# Nanobody mutants against a cyanobacterial DUF86 domain-containing protein

Target, a DUF86 domain-containing protein from Cyanobacteriota: MERDKQSILDIVDSIHLIFEYLQSTNWENFEQNTKDQDAVIRRLTIIGEATKRLSHEFRSRNPEIPWRKMAGLRDIIVHEYDDLKLDIIRQIIEVELPAVLQSLQPLLPPPPENQSND

Starting nanobody, numbered sequentially along the chain: EVQLVESGGGLVQPGRSLTLSCAASGFTFVAYRMGWYRQAPGKQRELVAAIIYTVAKYADSVKGRFTISRDNAKNSIYLQMNSLRPEDTALYYCAARPILSDEPAYWGQGTQVTVSS

The two are predicted to dock like this:
């Protein structure tokens, strides 16, 4: 349905923004930069909310995608101690988000050519 | 075993184009920032272009002339180099870095690009 496609686009756009934020940084700088951390957490919240808007039918037709885990991304982070929170954010960025993007790619049009951050 | 294999280098005249390719194996390709680095004789290795999934970044000296792209199905990245200049002459390396690590974990052997009139 068109609403489900818009929610998937919101998820993908938010993951792309996270990767855009991270192109010029590394772990040491990210760990010391609460502004970047907050920006990533905000995008994770948007991903969770967009996932919750997906119809049950759409999610049932794509059972290989971890919809429940995606819907709860912010809640996982909010309930952790500071040091463990950062480790969880790193795992989400380096493992979970690339895997989610790869799983969502067949459901989307290809990204625009020549659109890149500097 | 991890492998990064570059190809496509060569001798070209200024103003011409080349496409470099890098084929990767032995690691989870989509979880890495892939990049092209170059090292000219007597200079330090420098980042030319990098890509996280489809989001690209470029050195100022190559913006508008070079385009990095990524094919996750083929575990490959490419560098389209247009309007080549003599100062682009260098050994070009493919490298793979975990998204938030300080340094690349894996390097290729390099492919030579020589721009000479």
């Amino acid at each position: 349905m068109e609403r489900d496609k818009q929610s998937i686009l919101d998820i993908v756009d938010s993951i792309h923004l996270i990767f855009e934020y991270l192109q010029s940084t590394n772990w040491e700088n990210f760990e010391q930069n609460t502004k970047d951390q907050d920006a990533v957490i905000r995008r994770l919240t948007i991903i969770g909310e967009a996932t919750k808007r997906l119809s049950h039918e759409f999610r049932s037709r794509n059972p290989e995608i971890p919809w429940r885990k995606m819907a709860g991304l912010r809640d996982i982070i909010v309930h952790e101690y500071d040091d463990l929170k950062l480790d969880i954010i790193r795992q989400i960025i380096e493992v979970e988000l690339p895997a989610v993007l790869q799983s969502l790619q067949p459901l989307l049009p290809p990204p625009p050519e020549n659109q890149s951050n500097d | 075993e991890v492998q990064l294999v570059e190809s496509g280098g060569g001798l070209v005249q200024p103003g011409r184009s080349l496409t470099l390719s890098c084929a990767a194996s032995g690691f989870t390709f989509v979880a890495y920032r892939m990049g092209w680095y170059r090292q000219a004789p007597g200079k330090q290795r420098e980042l030319v272009a990098a890509i996280i999934y489809t989001v690209a970044k470029y050195a100022d000296s190559v913006k508008g002339r070079f385009t990095i792209s990524r094919d996750n199905a083929k575990n490959s990245i490419y560098l389209q180099m247009n309007s080549l200049r003599p100062e682009d002459t260098a050994l070009y390396y493919c490298a793979a870095r975990p998204i938030l690590s300080d340094e690349p974990a894996y390097w290729g052997q390099g492919t030579q690009v020589t721009v000479s009139s």

All structures and binding outcomes here were computed predictions, not measurements.

## 1. Y53G

The Y53G mutant was assessed, and the predicted verdict was detrimental. In the starting parent, Tyr53 of the nanobody's CDR2 lay against target Phe19 and Leu101 and hydrogen-bonded to Gln105. The mutant could not be placed reliably on the target, probably because glycine left that hydrophobic patch uncovered.

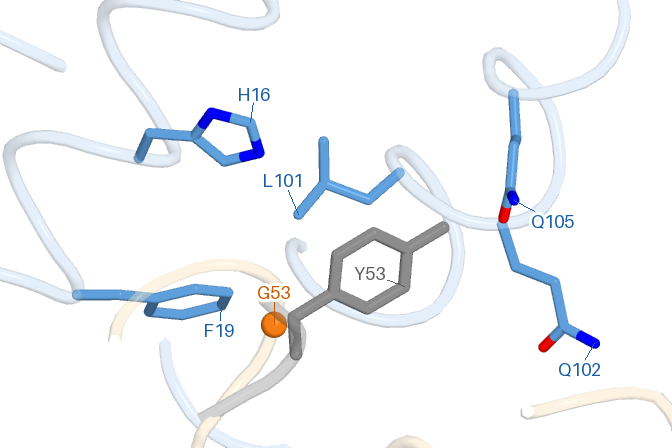
Y53G laid onto the parent's pose, with the old side chain gray, the new residue orange, and target Phe19, Leu101 and Gln105 blue. Each close-up shows one of several predicted models, with close polar atoms joined by dashes; the discussion ignores those that don't recur across predictions.

## 2. S101T

S101T, placed in the parent, shifted predicted binding unfavorably. Ser101 in CDR3 only grazed target Asn26, Arg90 and Glu94, yet threonine gave no dependable pose. Since the hydroxyl was retained, the extra methyl group may have crowded the site or strained the loop.

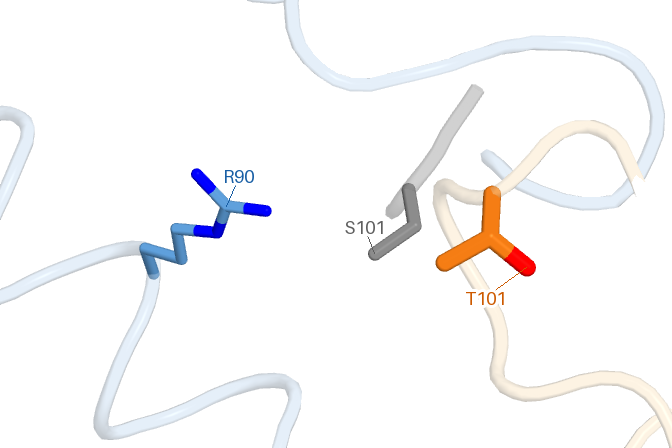
S101T beside target Arg90.

## 3. R33P

With R33P, predicted binding went down. Arg33 in CDR1 had only marginal contact with target Gln23, and the mutant's position on the target was uncertain. Losing the long polar side chain could have been responsible, as could proline's constraint on the backbone.

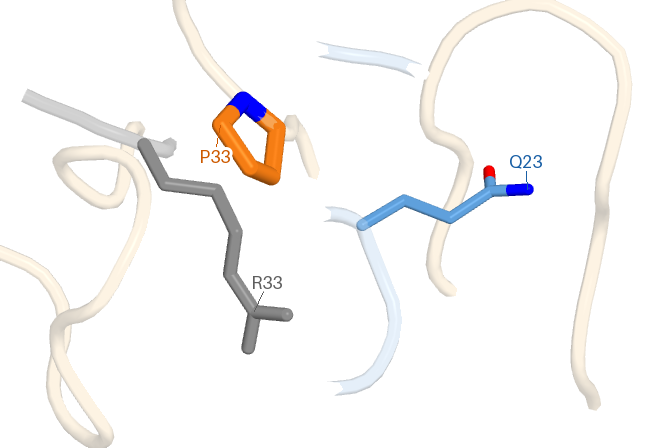
R33P beside target Gln23.

## 4. R33L

The computed verdict on R33L was detrimental. Leucine lacks proline's backbone constraint, but it too gave no convincing complex. This suggested that the nanobody's arginine itself mattered, despite its light contact with target Gln23.

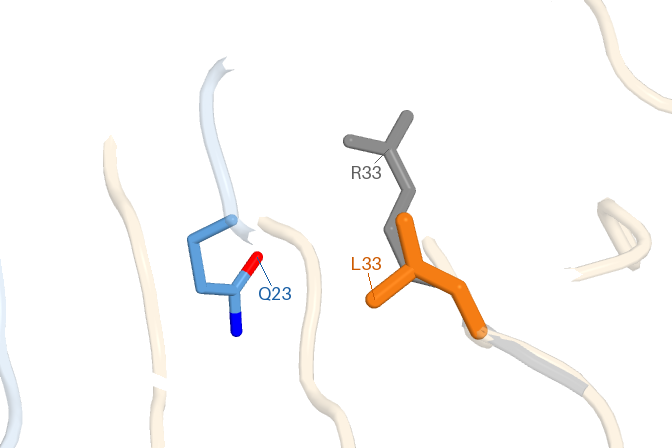
R33L overlaid on the parent's pose, with target Gln23.

## 5. D102Y

Putting D102Y into the parent moved modelled binding in the unfavorable direction. Asp102 in CDR3 rested against target Asn26 and hydrogen-bonded to it, close to the like-charged Glu28. Tyrosine removed that charge but yielded no trustworthy pose, so a short polar side chain was perhaps worth more than relief from repulsion.

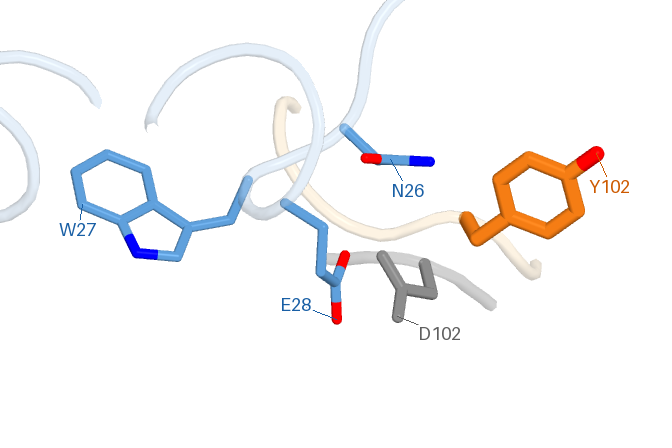
D102Y with target Asn26, Trp27 and Glu28.

## 6. P98L

With P98L, predicted binding went up. At this CDR3 position, leucine only brushed target Glu94, as proline had, so the local contacts did not explain the gain. A hydrogen bond appeared elsewhere, between nanobody Thr54 and target His16, possibly because freeing the loop from proline let the nanobody settle differently. This mutant became the parent.

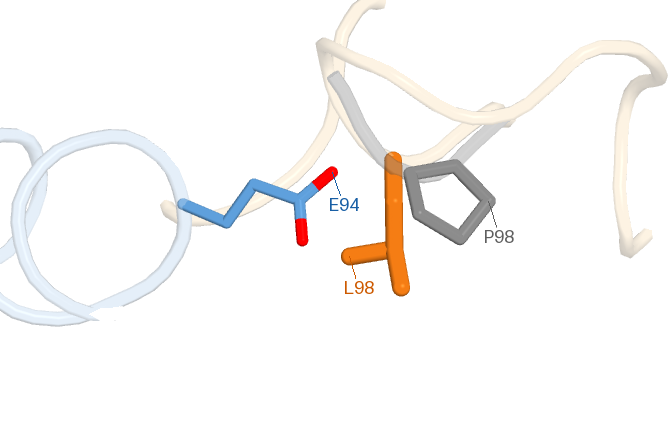
P98L near target Glu94.

## 7. A56Y

A56Y was judged inconsequential for predicted binding. Ala56 in CDR2 had scarcely reached target Gln23, whereas tyrosine lay against Asn114 and Asn117 near the target's C-terminus. Meanwhile, nanobody Val55 lost its backbone hydrogen bond to target Gln23, and nanobody Lys57 and Ile99 lost their packing against target Gln23 and Glu94, respectively. Gains and losses apparently cancelled, and the mutation was not kept.

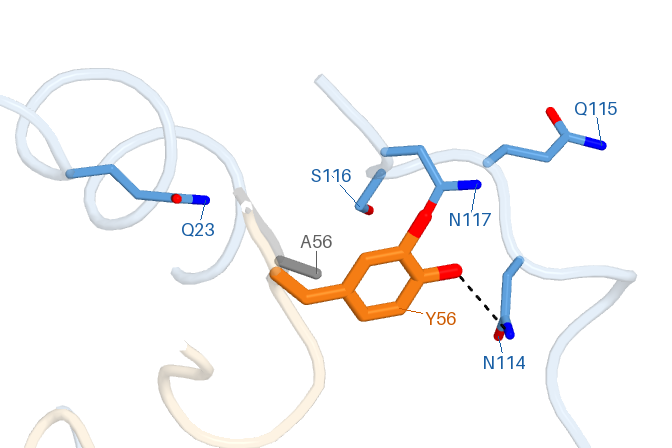
A56Y with target Gln23 and Asn114 through Asn117.

## 8. S101Y

S101Y, introduced into the parent, shifted predicted binding sharply for the worse. The nanobody's serine had skimmed target Asn26, Arg90 and Glu94, and no reliable complex emerged with tyrosine. Together with the threonine result, this pointed to little tolerance for bulk here.

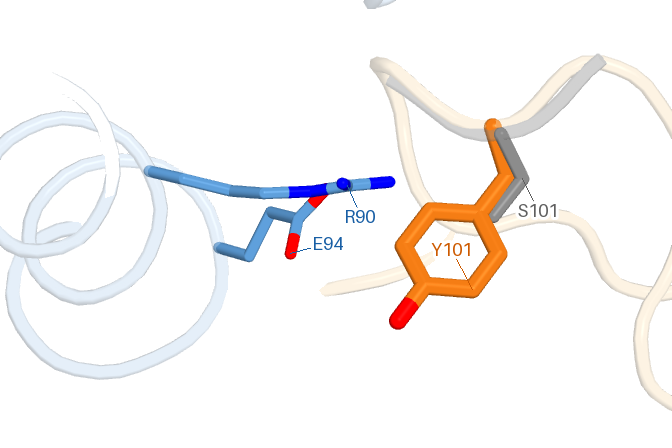
S101Y near target Arg90 and Glu94.

## 9. I52V

With I52V, expected binding fell. Ile52 in CDR2 sat against target Phe19 and Gln23, while the valine mutant had no well-defined pose. Valine is only one carbon smaller, so the contact seemed to need isoleucine's full reach.

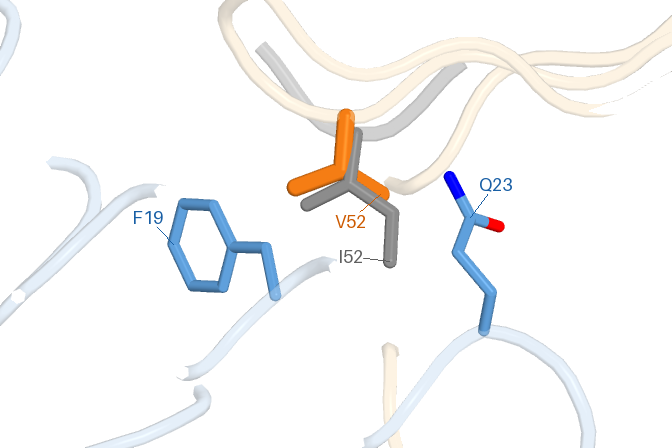
I52V laid onto the parent's pose, with target Phe19 and Gln23.

## 10. L100Y

The prediction for L100Y was strongly detrimental. Leu100 in CDR3 nestled among target Leu22, Asn26, Trp27 and Ile93, and its backbone hydrogen-bonded to Glu94 and to the backbone of Trp27. The mutant could not be positioned with confidence. A long, rigid ring tipped with a hydroxyl probably did not fit this largely hydrophobic site.

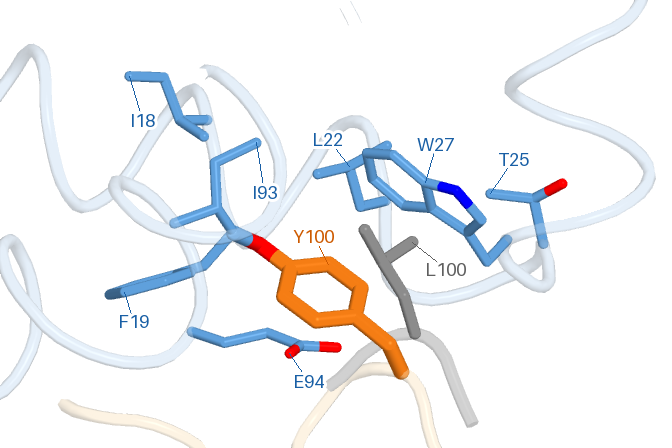
L100Y among target residues including Leu22, Trp27, Ile93 and Glu94.

## 11. Y53G

Y53G, placed in the parent carrying P98L, shifted computed binding unfavorably. Here nanobody Tyr53 contacted target Phe19, Leu101 and Gln102, with hydrogen bonds to Gln105 and the Leu101 backbone. Glycine had no side chain to supply these interactions, and the pose was again uncertain.

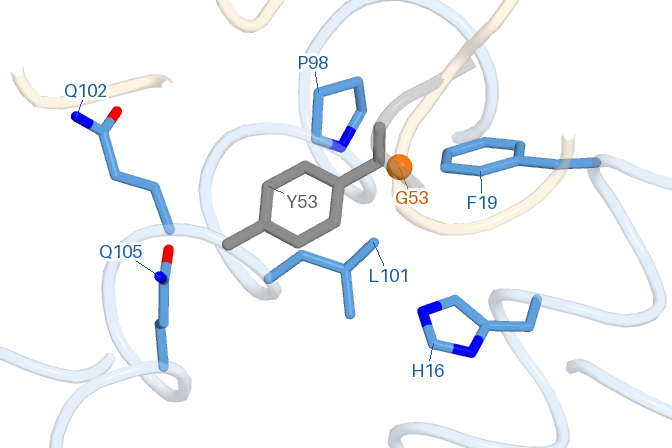
Y53G overlaid on the parent's pose, near target Phe19, Leu101, Gln102 and Gln105.

## 12. Y53R

With Y53R, predicted binding dropped steeply, and no credible pose was found. Length and hydrogen-bonding capacity were apparently not enough to replace the nanobody's tyrosine. Arginine fared worse than glycine, plausibly because it both removed the ring and brought a charge toward target Phe19 and Leu101.

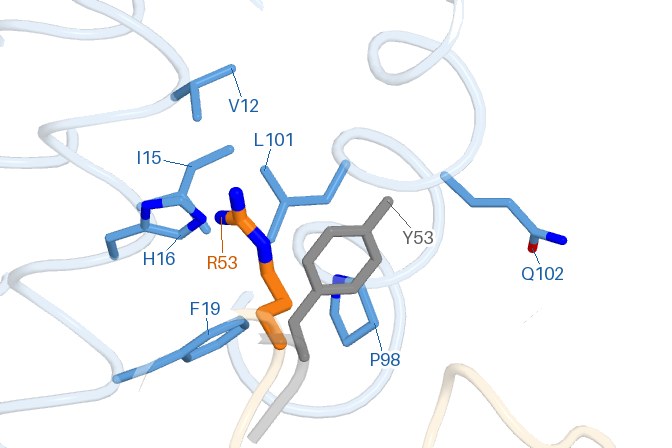
Y53R laid onto the parent's pose, near target His16, Phe19, Leu101 and Gln102.

## 13. S101G

The modelled verdict on S101G was strongly beneficial. Like serine, glycine made only glancing contact with target Asn26, Arg90 and Glu94, now also brushing Trp27. The larger changes lay elsewhere: nanobody Leu100 reached target Phe30, nanobody Ile52 met target Leu22, and nanobody Arg97 hydrogen-bonded to the backbone of target Thr25.

In exchange, Leu100 gave up its packing against target Asn26, and hydrogen bonds were lost from nanobody Tyr53 to the target's Leu101 backbone and from nanobody Thr54 to target His16. Glycine's small size and flexibility likely let CDR3 seat more closely, consistent with the penalties for threonine and tyrosine. S101G joined P98L in the parent.

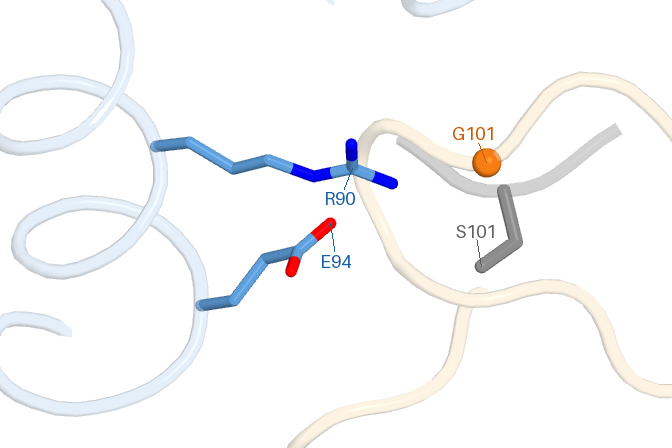
S101G near target Arg90 and Glu94.

## 14. I51Y

Adding I51Y to the parent caused a large unfavorable shift in predicted binding. Ile51 in CDR2 hardly touched target Gln23, and the mutant had no dependable pose, so the contacts offered little explanation. This position usually faces a nanobody's core, where tyrosine might have distorted the base of the loop.

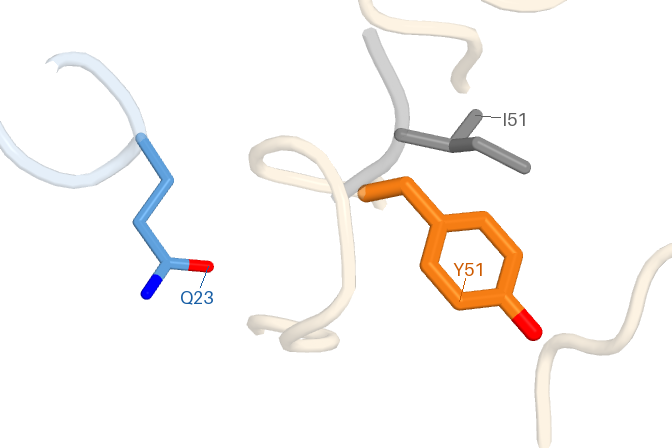
I51Y with target Gln23.

## 15. Y53G

With Y53G in the parent carrying P98L+S101G, modelled binding went down. This time a pose was obtained, in which glycine made no steady contact in place of the ring that had covered target Phe19 and Leu101. Nanobody Val30, Ile52 and Leu100 also lost packing against target Pro98, Leu22 and Arg90, respectively, although Leu100 regained target Asn26. The ring thus appeared to steady contacts beyond its own.

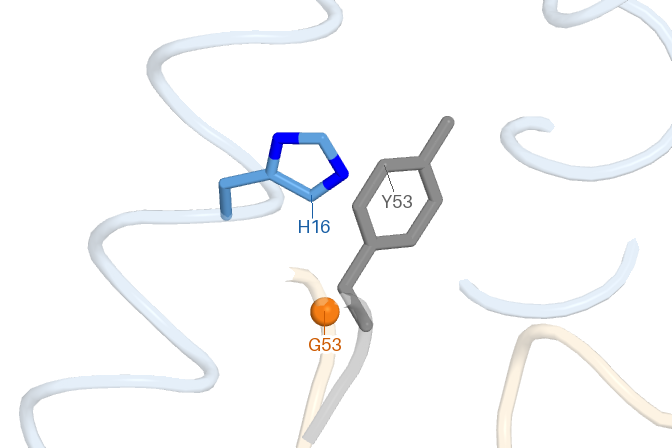
Y53G with the parent laid onto the mutant's pose, beside target His16.

## 16. V30F

V30F was predicted to be strongly beneficial. Val30 in CDR1 had rested against target Pro98 alone, whereas phenylalanine spread across Pro98, Ala99 and Gln102. Nanobody Ala31 also met target Pro98, and nanobody Tyr53 gained a hydrogen bond to target Gln102. Proline and alanine offer a low, nonpolar stretch of helix, which a broad ring probably covered better than valine could. The mutation was carried forward.

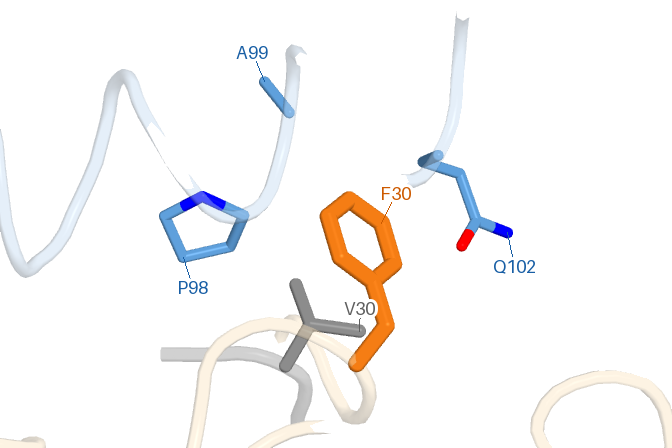
V30F with target Pro98, Ala99 and Gln102.

## 17. T54I

T54I, placed in the parent, left predicted binding about where it was. Thr54 in CDR2 had just brushed target His16, and isoleucine made fuller contact with it. That extra packing seemed to be worth little, and threonine was retained.

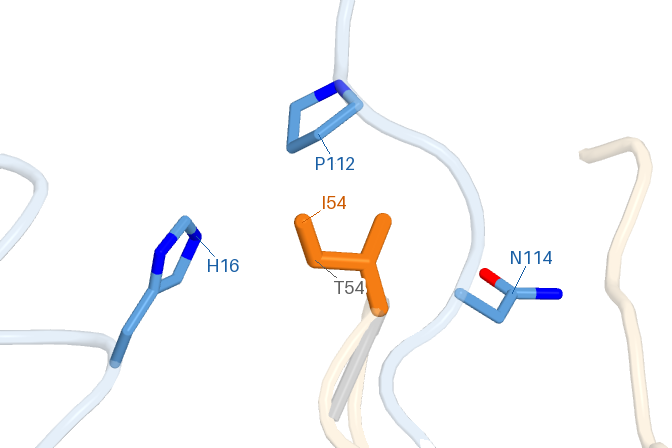
T54I with target His16, Pro112 and Asn114.

## 18. L100Y

With L100Y, computed binding fell sharply. Nanobody Leu100 was by now surrounded by target Leu22, Trp27, Phe30, Arg90 and Ile93, its backbone hydrogen-bonded to Trp27, Arg90 and Glu94. Tyrosine again gave no reliable complex, suggesting that improvements elsewhere could not offset a poor fit in this pocket.

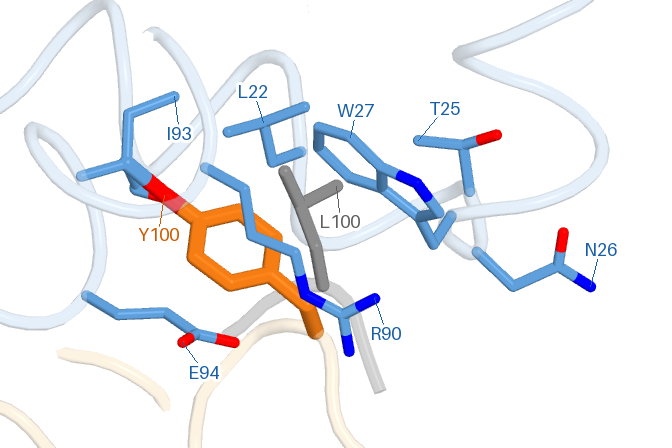
L100Y among target residues including Leu22, Trp27, Arg90 and Ile93.

## 19. V55T

The predicted verdict on V55T was strongly detrimental. Val55 in CDR2 lay against target His16, Phe19 and Glu20, with a backbone hydrogen bond to Gln23. Threonine kept that bond and the Glu20 contact, but traded packing against His16 and Phe19 for a hydrogen bond to His16.

Nanobody Tyr53 gained contact with target His16 but lost its hydrogen bond to Gln102. In CDR3, Ile99 lost packing against target Glu94, and Leu100 lost its backbone bond to target Arg90. Since valine and threonine have nearly the same shape, the likely cause was a hydroxyl where the target favored a methyl group. The parent was kept.

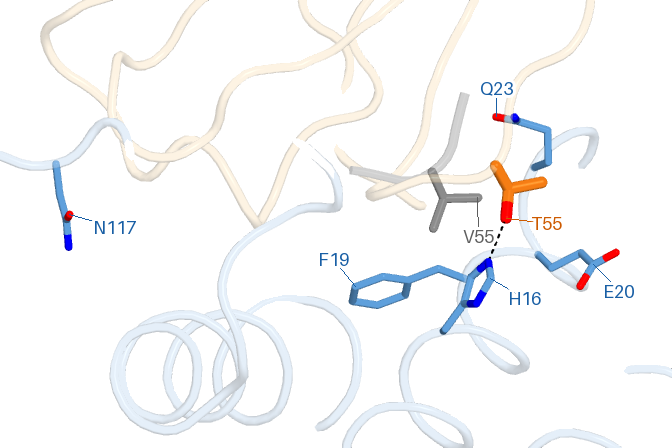
V55T with target His16, Phe19, Glu20, Gln23 and Asn117.

## What the predictions favor

The best design carried V30F+P98L+S101G and was predicted to bind far better than the start, with a confidently modelled interface.

Its sequence: EVQLVESGGGLVQPGRSLTLSCAASGFTFFAYRMGWYRQAPGKQRELVAAIIYTVAKYADSVKGRFTISRDNAKNSIYLQMNSLRPEDTALYYCAARLILGDEPAYWGQGTQVTVSS

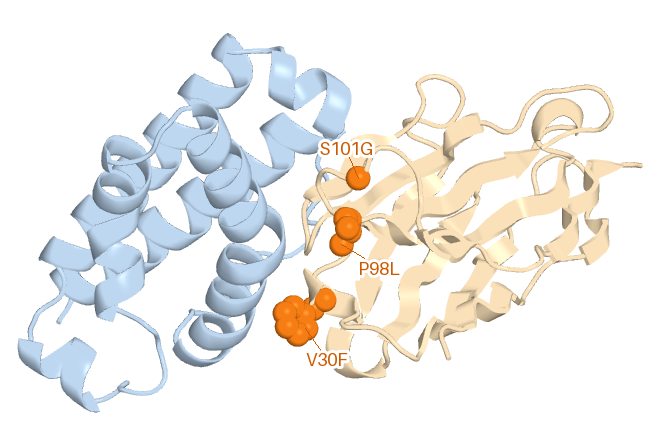
The whole final complex, with the target pale blue, the nanobody pale orange and side chains that differ from the start as orange spheres.

The predictions favor closely fitted hydrophobic side chains from all three nanobody loops. In CDR3, Leu100 fills the pocket formed by target Leu22, Trp27, Phe30 and Ile93, secured by backbone hydrogen bonds and flanked by nanobody Ile99. In CDR2, Ile52, Tyr53 and Val55 gather around target Phe19, calling for a full-length isoleucine, an aromatic ring and a small nonpolar side chain, respectively. In CDR1, phenylalanine at position 30 covers target Pro98 and Ala99.

Around these anchors, the modelled nanobody does best with glycine at 101, leucine rather than proline at 98, and Ile51 unchanged. Its Arg33 and Asp102 are also worth keeping: in the final model, they hydrogen-bonded to target Gln23 and to the backbone of target Trp27 and Glu28, respectively.

The predictions argue against added bulk at nanobody positions 51, 100, 101 and 102, trimming at 52 or 53, a positive charge at 53 and a hydroxyl at 55. The larger side chains tried at 54 and 56 made new contacts without improving expected binding.